A nanobody against a YlxR family protein from Chloroflexota

Our target is a YlxR family protein from Chloroflexota, or possibly one domain of it: MAPKRRRGKHIPQRTCIGCRTVSSKWEMIRVVRTPDGVRVDPTRRLPGRGAYVHANRACWEAAFKRRAFAHALRTTLTQEDIQHLRAFMETLPHEPVNDATQTPTEQGG

The starting nanobody is: EVQLVESGGGLVQPGGSLRLSCAASGFNFRYIAMSWVRQAPGKGLEWIGRIYFNGETDYNPSLKSLVTISRDNSKNTLYLQMNSLRAEDTATYYCAKEVPVVSSGGRYSYGPDYWGQGTTVTVSS

Structure prediction before any mutation:
């Protein structure tokens, strides 16, 4: 395996705490520990220690089964934290969305 | 079943202000990103902006100074405030429920999942 040439990367990499594969952090949803609890950080603007999970239910369910959120964020999840994270997981597709890039087509209702 | 119902459109004079509403039901609004899009007569769709479930917003740079998107999670309602309206702002305005999407380039983003029927704003004297 060839060693890395330069120290600086163009796109930061993170490990998904669900499936344990390395991806660009831009492919994943950030979850962060805040003084008010553990929160999903959809814009990646919140300060603090973050954990990254792919935007699908399979990776989130794996993260719950591994108790990966608490471990990665070095904190204990309250029941409220778990409720928020699970409610957010329920908004995600069960499987990764088809890789076909959506043209900017849309439908008026 | 998902329903999005826009309201608050109508006739407004140039320079005026208007607030549109989007009543949402059939999904957990609190955790869903929402957006506004508009279509002027005979034109294509123009993205206005998105509000995330935590209240953060992203706007079309060309409209950022004219619009404000907000949400009230206790009422399951999305809002679009528009100021200093001009004739070119005449359009049908739609709200959309968005879902996470991963493109073939690997970047996670959001895209519309369901659209409302729209509300029409006419800016004329």
């Amino acid at each position: 395996m060839a060693p890395k040439r330069r120290r600086g990367k163009h796109i930061p990499q993170r490990t998904c705490i669900g499936c344990r594969t390395v991806s660009s952090k831009w492919e994943m949803i950030r979850v962060v520990r805040t003084p008010d609890g553990v929160r999903v950080d959809p814009t990646r603007r919140l300060p603090g220690r973050g954990a990254y999970v792919h935007a699908n239910r399979a990776c989130w369910e794996a993260a719950f089964k591994r108790r990966a959120f608490a471990h990665a964020l070095r904190t204990t999840l309250t029941q409220e934290d778990i409720q928020h994270l699970r409610a957010f997981m329920e908004t995600l597709p069960h499987e990764p969305v088809n890789d076909a890039t959506q043209t900017p087509t849309e439908q008026g209702g | 079943e998902v329903q999005l119902v826009e309201s608050g459109g109508g006739l407004v004079q140039p320079g005026g202000s208007l607030r549109l509403s989007c009543a949402a039901s059939g999904f957990n609004f609190r955790y869903i990103a929402m957006s506004w899009v508009r279509q002027a007569p005979g034109k294509g769709l123009e993205w206005i902006g998105r509000i995330y479930f935590n209240g953060e917003t992203d706007y079309n740079p060309s409209l950022k100074s004219l619009v404000t998107i907000s949400r009230d999670n206790s009422k399951n309602t999305l809002y679009l405030q528009m100021n200093s309206l001009r004739a070119e702002d005449t359009a049908t305005y739609y709200c959309a429920k968005e879902v996470p999407v991963v493109s073939s380039g690997g970047r996670y983003s959001y895209g519309p999942d369901y659209w409302g029927q729209g509300t029409t704003v006419t800016v004329s004297s």

Every structure and outcome here comes from computation, and no affinity has been measured. Numbering runs sequentially along each chain, without an antibody scheme.

Let's walk across the site. In CDR1, the binder's Tyr31 and Ile32 lie against a target helix bearing His84, Ala87, Phe88 and Thr91. CDR2 covers the target stretch from Val40 to Arg45, where the binder's Glu56 and Asp58 form salt bridges with Arg45. CDR3 reaches the target's Leu92 with Pro100, and the region from Trp26 to Ile29 with Arg107 and Tyr108. Each round makes one swap in the best binder so far, which we call the parent sequence.

1. We begin with arginine in place of Tyr52, predicted to bind far more loosely than the parent sequence. This CDR2 tyrosine rests on the target's Pro42 and Thr43, and with arginine no reliable binding pose emerges. A flexible, charged chain is probably a poor substitute for a flat ring against proline.

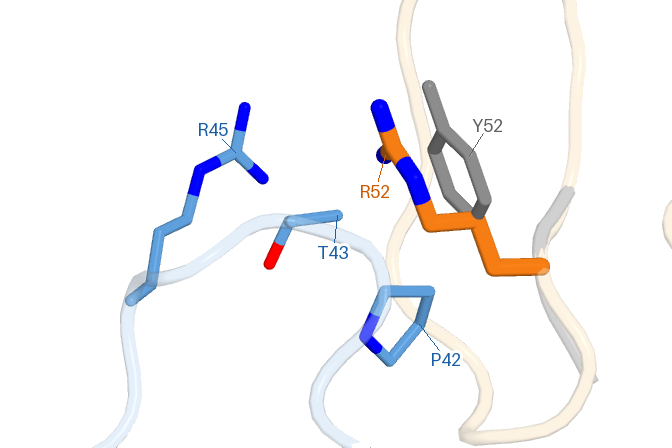
Arginine (orange) in place of Tyr52 (gray), laid onto the earlier pose, with target Pro42, Thr43 and Arg45 in blue. Each close-up shows one of several predicted models, with close polar atoms joined by dashes; the description keeps to bonds found in a majority of the models.

2. The predicted consequence of threonine in place of Tyr31 is greatly weakened binding. The tyrosine hydrogen-bonds to target His84 and lies against His84, Ala87 and Phe88. The variant cannot be placed with confidence, perhaps because threonine is too short to cover that helix face.

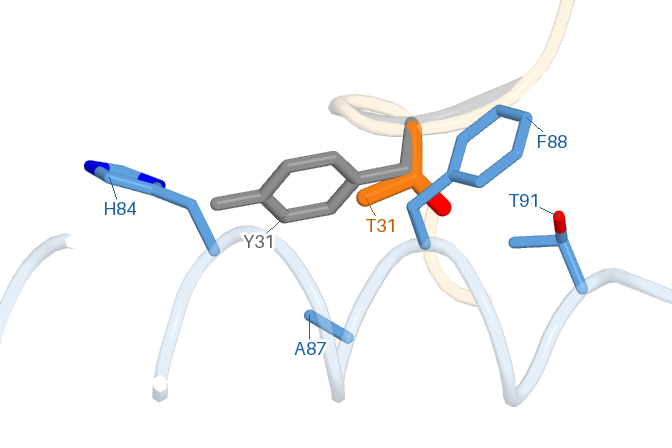
Threonine in place of Tyr31, laid onto the earlier pose beside target His84, Ala87 and Phe88.

3. The computed affinity with isoleucine in place of Pro100 exceeds that of the parent sequence. Proline touches target Leu92, whereas isoleucine meets Pro93 in a shifted pose. The binder gives up backbone hydrogen bonds from Ser104 to target Asp99 and from Tyr108 to target Trp26, along with Tyr108's packing against target Arg44. A larger hydrophobic side chain on a freer backbone may outweigh those losses. We carry Ile100 forward.

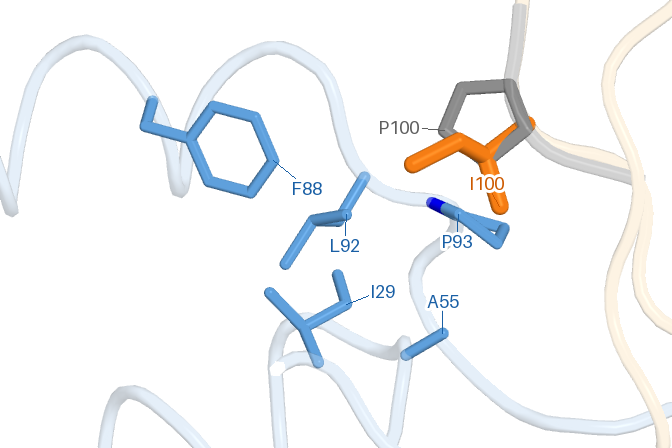
Isoleucine in place of Pro100, with the old binder laid onto the new pose near target Leu92 and Pro93.

4. For the variant with phenylalanine in place of Tyr31, modelled affinity is lower than the parent's. The ring still touches target His84 and Ala87, but the hydrogen bond to His84 goes with the hydroxyl, suggesting that this bond contributes.

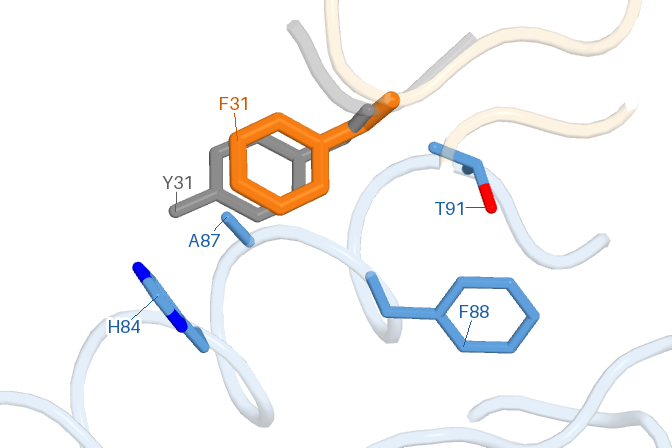
Phenylalanine in place of Tyr31, beside target His84, Ala87 and Phe88.

5. Next comes phenylalanine in place of Arg107, expected to bind much more loosely than the parent sequence. It keeps arginine's contact with target Trp26 and adds Ile11. As the pose moves, the binder's Tyr108 gains contacts with target Pro42 and Arg44, while Ile100 leaves target Pro93. These exchanges do not readily explain so large a drop.

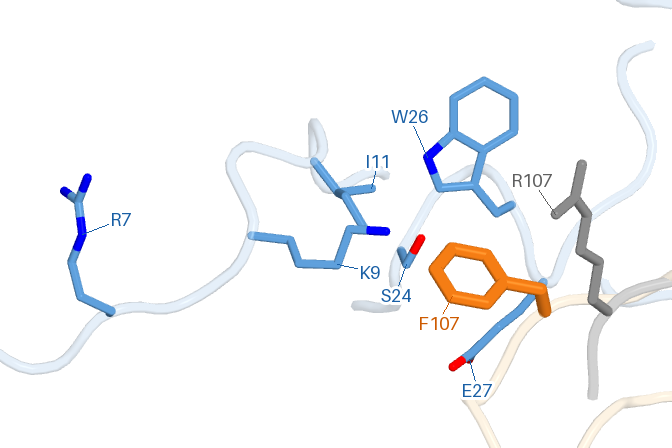
Phenylalanine in place of Arg107, near target Ile11, Trp26 and Glu27.

6. The modelled consequence of histidine in place of Tyr108 is much weaker binding. The tyrosine nestles among target Trp26, Glu27, Met28, Ile29 and Ala55, and hydrogen-bonds to Arg44. Histidine yields no trustworthy pose, and its smaller, more polar ring may fill this space poorly.

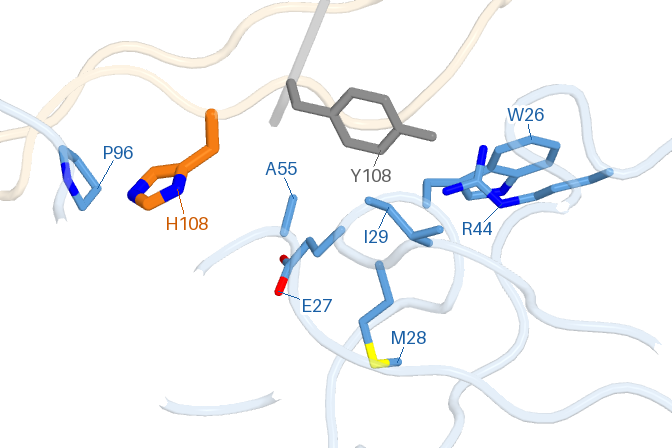
Histidine in place of Tyr108, among target Met28, Ile29, Arg44 and Ala55.

7. The predicted affinity with asparagine in place of Gly106 trails the parent's by a wide margin. This CDR3 glycine only grazes target Glu27, and the variant's placement is uncertain. Lost contact explains little, so the loop may need glycine's flexibility or small size.

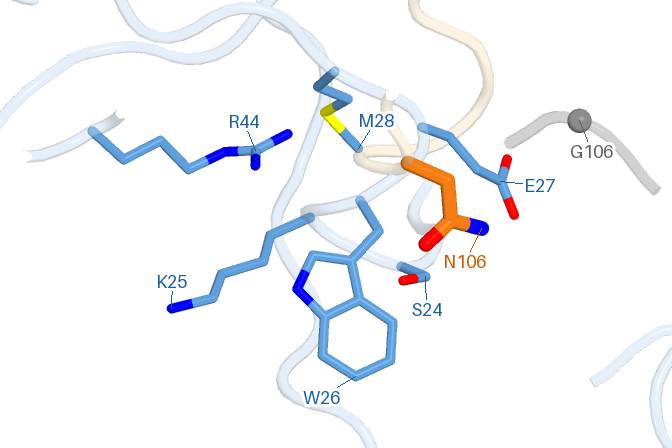
Asparagine in place of Gly106, laid onto the earlier pose near target Trp26 and Glu27.

8. With glutamine in place of Tyr31, computed affinity is far lower than the parent's. Tyrosine's hold on target His84 and Ala87 gives way to an unresolved pose. Glutamine can form hydrogen bonds, so a polar group without the ring seems insufficient.

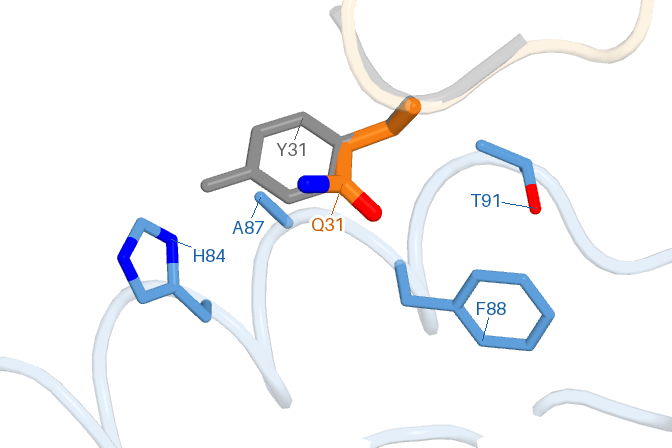
Glutamine in place of Tyr31, laid onto the earlier pose beside target His84 and Ala87.

9. Now consider arginine in place of Glu56, predicted to bind far more loosely than the parent sequence. Glutamate sits near the like-charged target Asp41, but it also touches and hydrogen-bonds to Thr43. Reversing the charge leaves no dependable pose, possibly because it disrupts that bond and brings a positive charge near target Arg45.

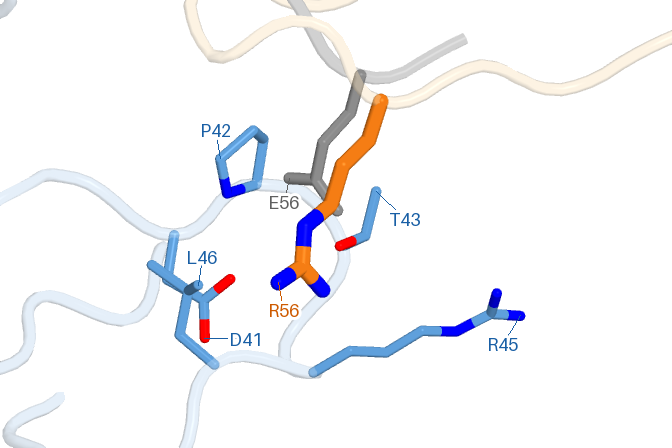
Arginine in place of Glu56, near target Asp41, Thr43 and Arg45.

10. The expected consequence of asparagine in place of Ile32 is sharply weakened binding. Isoleucine leans on target Thr91, and the variant finds no convincing pose. A polar amide probably cannot reproduce that nonpolar contact.

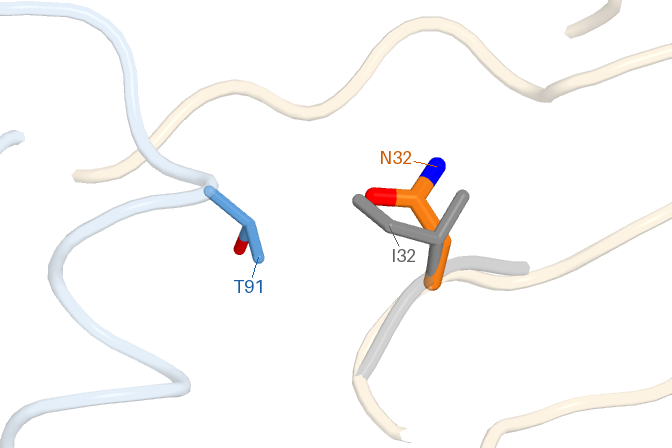
Asparagine in place of Ile32, laid onto the earlier pose beside target Thr91.

11. The modelled affinity with alanine in place of Tyr52 falls far short of the parent's. The ring covering target Pro42 and Thr43 shrinks to a methyl group, and the pose becomes uncertain. Since alanine adds no charge, losing the ring looks costly in itself.

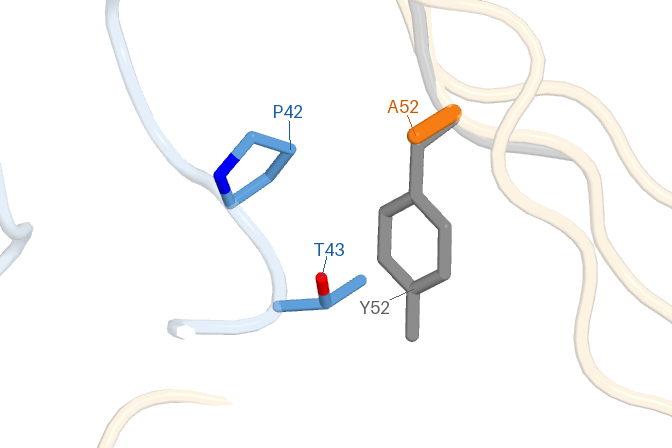
Alanine in place of Tyr52, laid onto the earlier pose beside target Pro42 and Thr43.

12. For the variant with valine in place of Gly111, predicted affinity is higher than the parent's. Neither residue touches the target consistently, so direct contacts do not explain the gain. The pose shifts, and valine may act by restricting the shape of CDR3. Val111 joins Ile100 in the parent sequence.

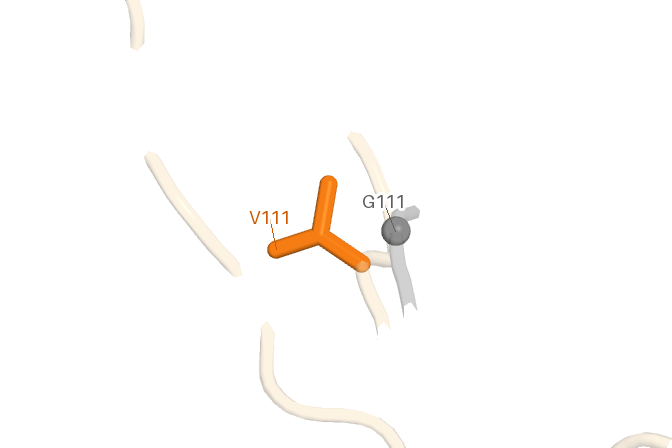
Valine in place of Gly111, with no target residue near enough to draw.

13. We turn to methionine in place of Tyr108, expected to bind more loosely than the parent sequence. Methionine retains contact with target Glu27, Met28, Ile29 and Ala55 and gains a backbone hydrogen bond with Trp26, but loses the bond to Arg44. The pose also shifts, separating the binder's Ile100, Val102 and Arg107 from target Pro93, Ala55 and Trp26, respectively. Hydrophobic bulk alone apparently does not replace tyrosine.

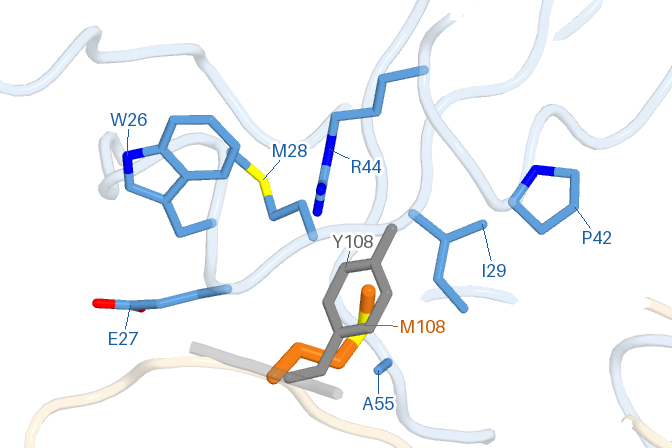
Methionine in place of Tyr108, among target Trp26, Met28, Ile29 and Arg44.

14. The computed consequence of asparagine in place of Tyr52 is greatly weakened binding. Once again, removing the ring from target Pro42 and Thr43 leaves no reliable pose. Charged, small and polar replacements all fare badly, which points to a need for the broad aromatic surface.

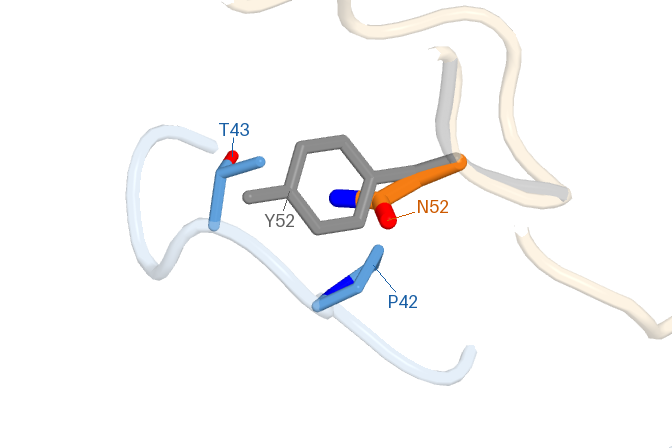
Asparagine in place of Tyr52, laid onto the earlier pose beside target Pro42 and Thr43.

15. The predicted affinity with leucine in place of Phe53 exceeds the parent's. Both residues touch the target's hydrophobic patch of Val40, Pro42 and Phe88, so the contacts alone do not explain the difference. The smaller, more adaptable leucine may fit more comfortably. We carry Leu53 forward.

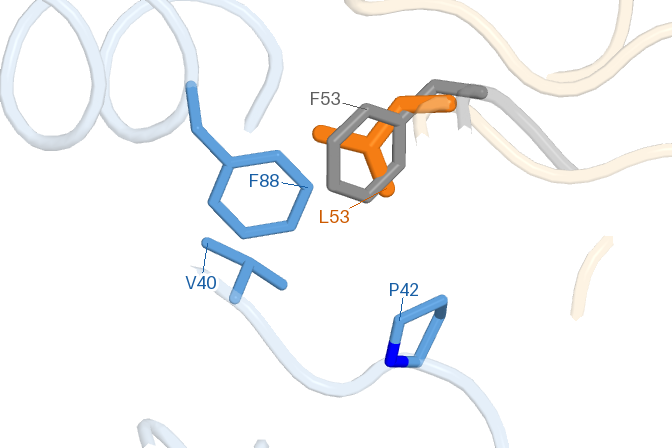
Leucine in place of Phe53, against target Val40, Pro42 and Phe88.

16. With isoleucine in place of Leu53, modelled affinity is similar to the parent's. Isoleucine keeps target Val40 and Phe88 but loses Pro42, suggesting that this patch tolerates either branching pattern. The parent sequence keeps leucine.

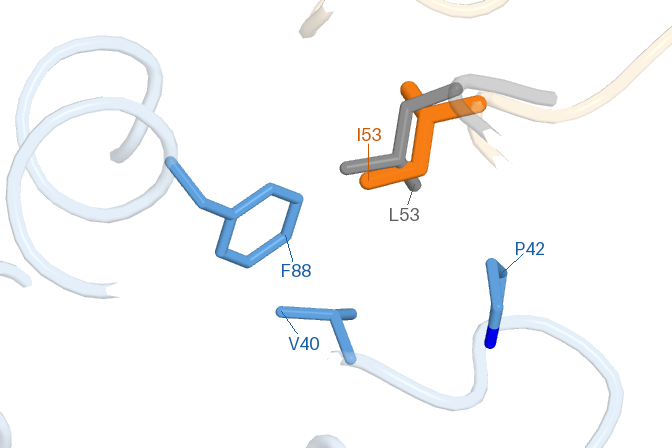
Isoleucine in place of Leu53, with target Val40, Pro42 and Phe88.

17. This round puts lysine in place of Tyr108, predicted to bind more loosely than the parent sequence. Lysine still lies against target Met28, Ile29 and Ala55, and its backbone bonds with Trp26. However, the Glu27 contact disappears, and the hydrogen bond to Arg44 becomes a meeting of two positive charges, which probably contributes to the loss.

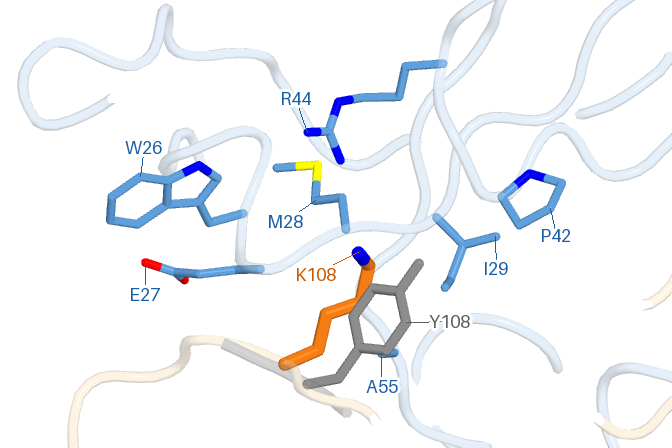
Lysine in place of Tyr108, among target Met28, Ile29, Arg44 and Ala55.

18. The expected consequence of valine in place of Asn54 is weakened binding. Asparagine rests against target Pro42, whereas valine only brushes Val40. A new backbone hydrogen bond between binder Val102 and target Val97 apparently does not compensate.

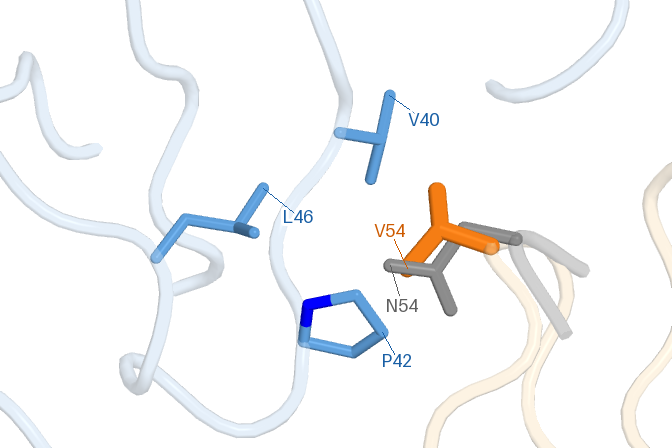
Valine in place of Asn54, near target Val40, Pro42 and Leu46.

19. The computed affinity with histidine in place of Arg107 roughly equals the parent's. Arginine lies against target Trp26, while histidine, in a shifted pose, only skims Trp26 and Glu27. Close packing here seems dispensable, and the contrast with phenylalanine suggests that polarity may matter more. Arginine stays.

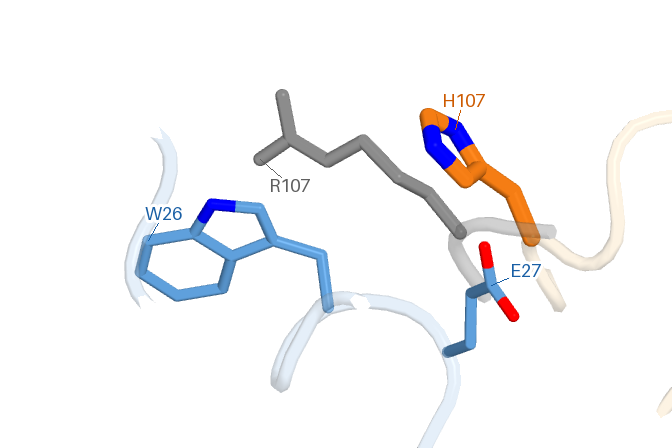
Histidine in place of Arg107, beside target Trp26 and Glu27.

The best design overall carries Leu53, Ile100 and Val111. Its interface is modelled with confidence, and it is predicted to bind far better than the starting nanobody.

Its sequence is: EVQLVESGGGLVQPGGSLRLSCAASGFNFRYIAMSWVRQAPGKGLEWIGRIYLNGETDYNPSLKSLVTISRDNSKNTLYLQMNSLRAEDTATYYCAKEVIVVSSGGRYSYVPDYWGQGTTVTVSS

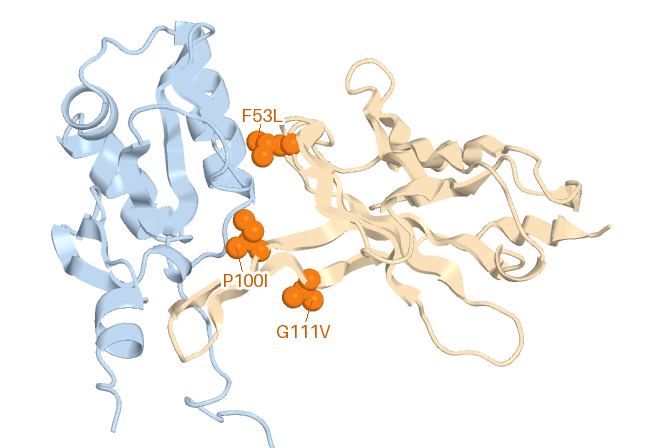
The whole final complex, with the target pale blue, the binder pale orange and the changed side chains as orange spheres.

So what does this target want from a binder? The predictions favor three tyrosines as anchors. Tyr31 offers a ring to the target helix and a hydroxyl to His84, Tyr52 covers target Pro42 and Thr43, and Tyr108 sits against target Met28, Ile29 and Ala55 while bonding to Arg44.

Around them, the predictions favor aliphatic side chains: Ile32 against target Thr91, leucine or isoleucine at position 53 against target Val40 and Phe88, and Ile100 against target Leu92 and Pro93. They also favor keeping Asn54 and Glu56 along the target's Pro42 and Thr43. The binder's Asp58 pairs with target Arg45 in the final model, though no swap tests it. Within CDR3, they prefer glycine at 106, arginine or histidine at 107, and valine at 111.

The moves to avoid, by these predictions, are replacing the anchoring tyrosines, reversing the charge at 56, and putting asparagine at 32 or 106, valine at 54 or phenylalanine at 107.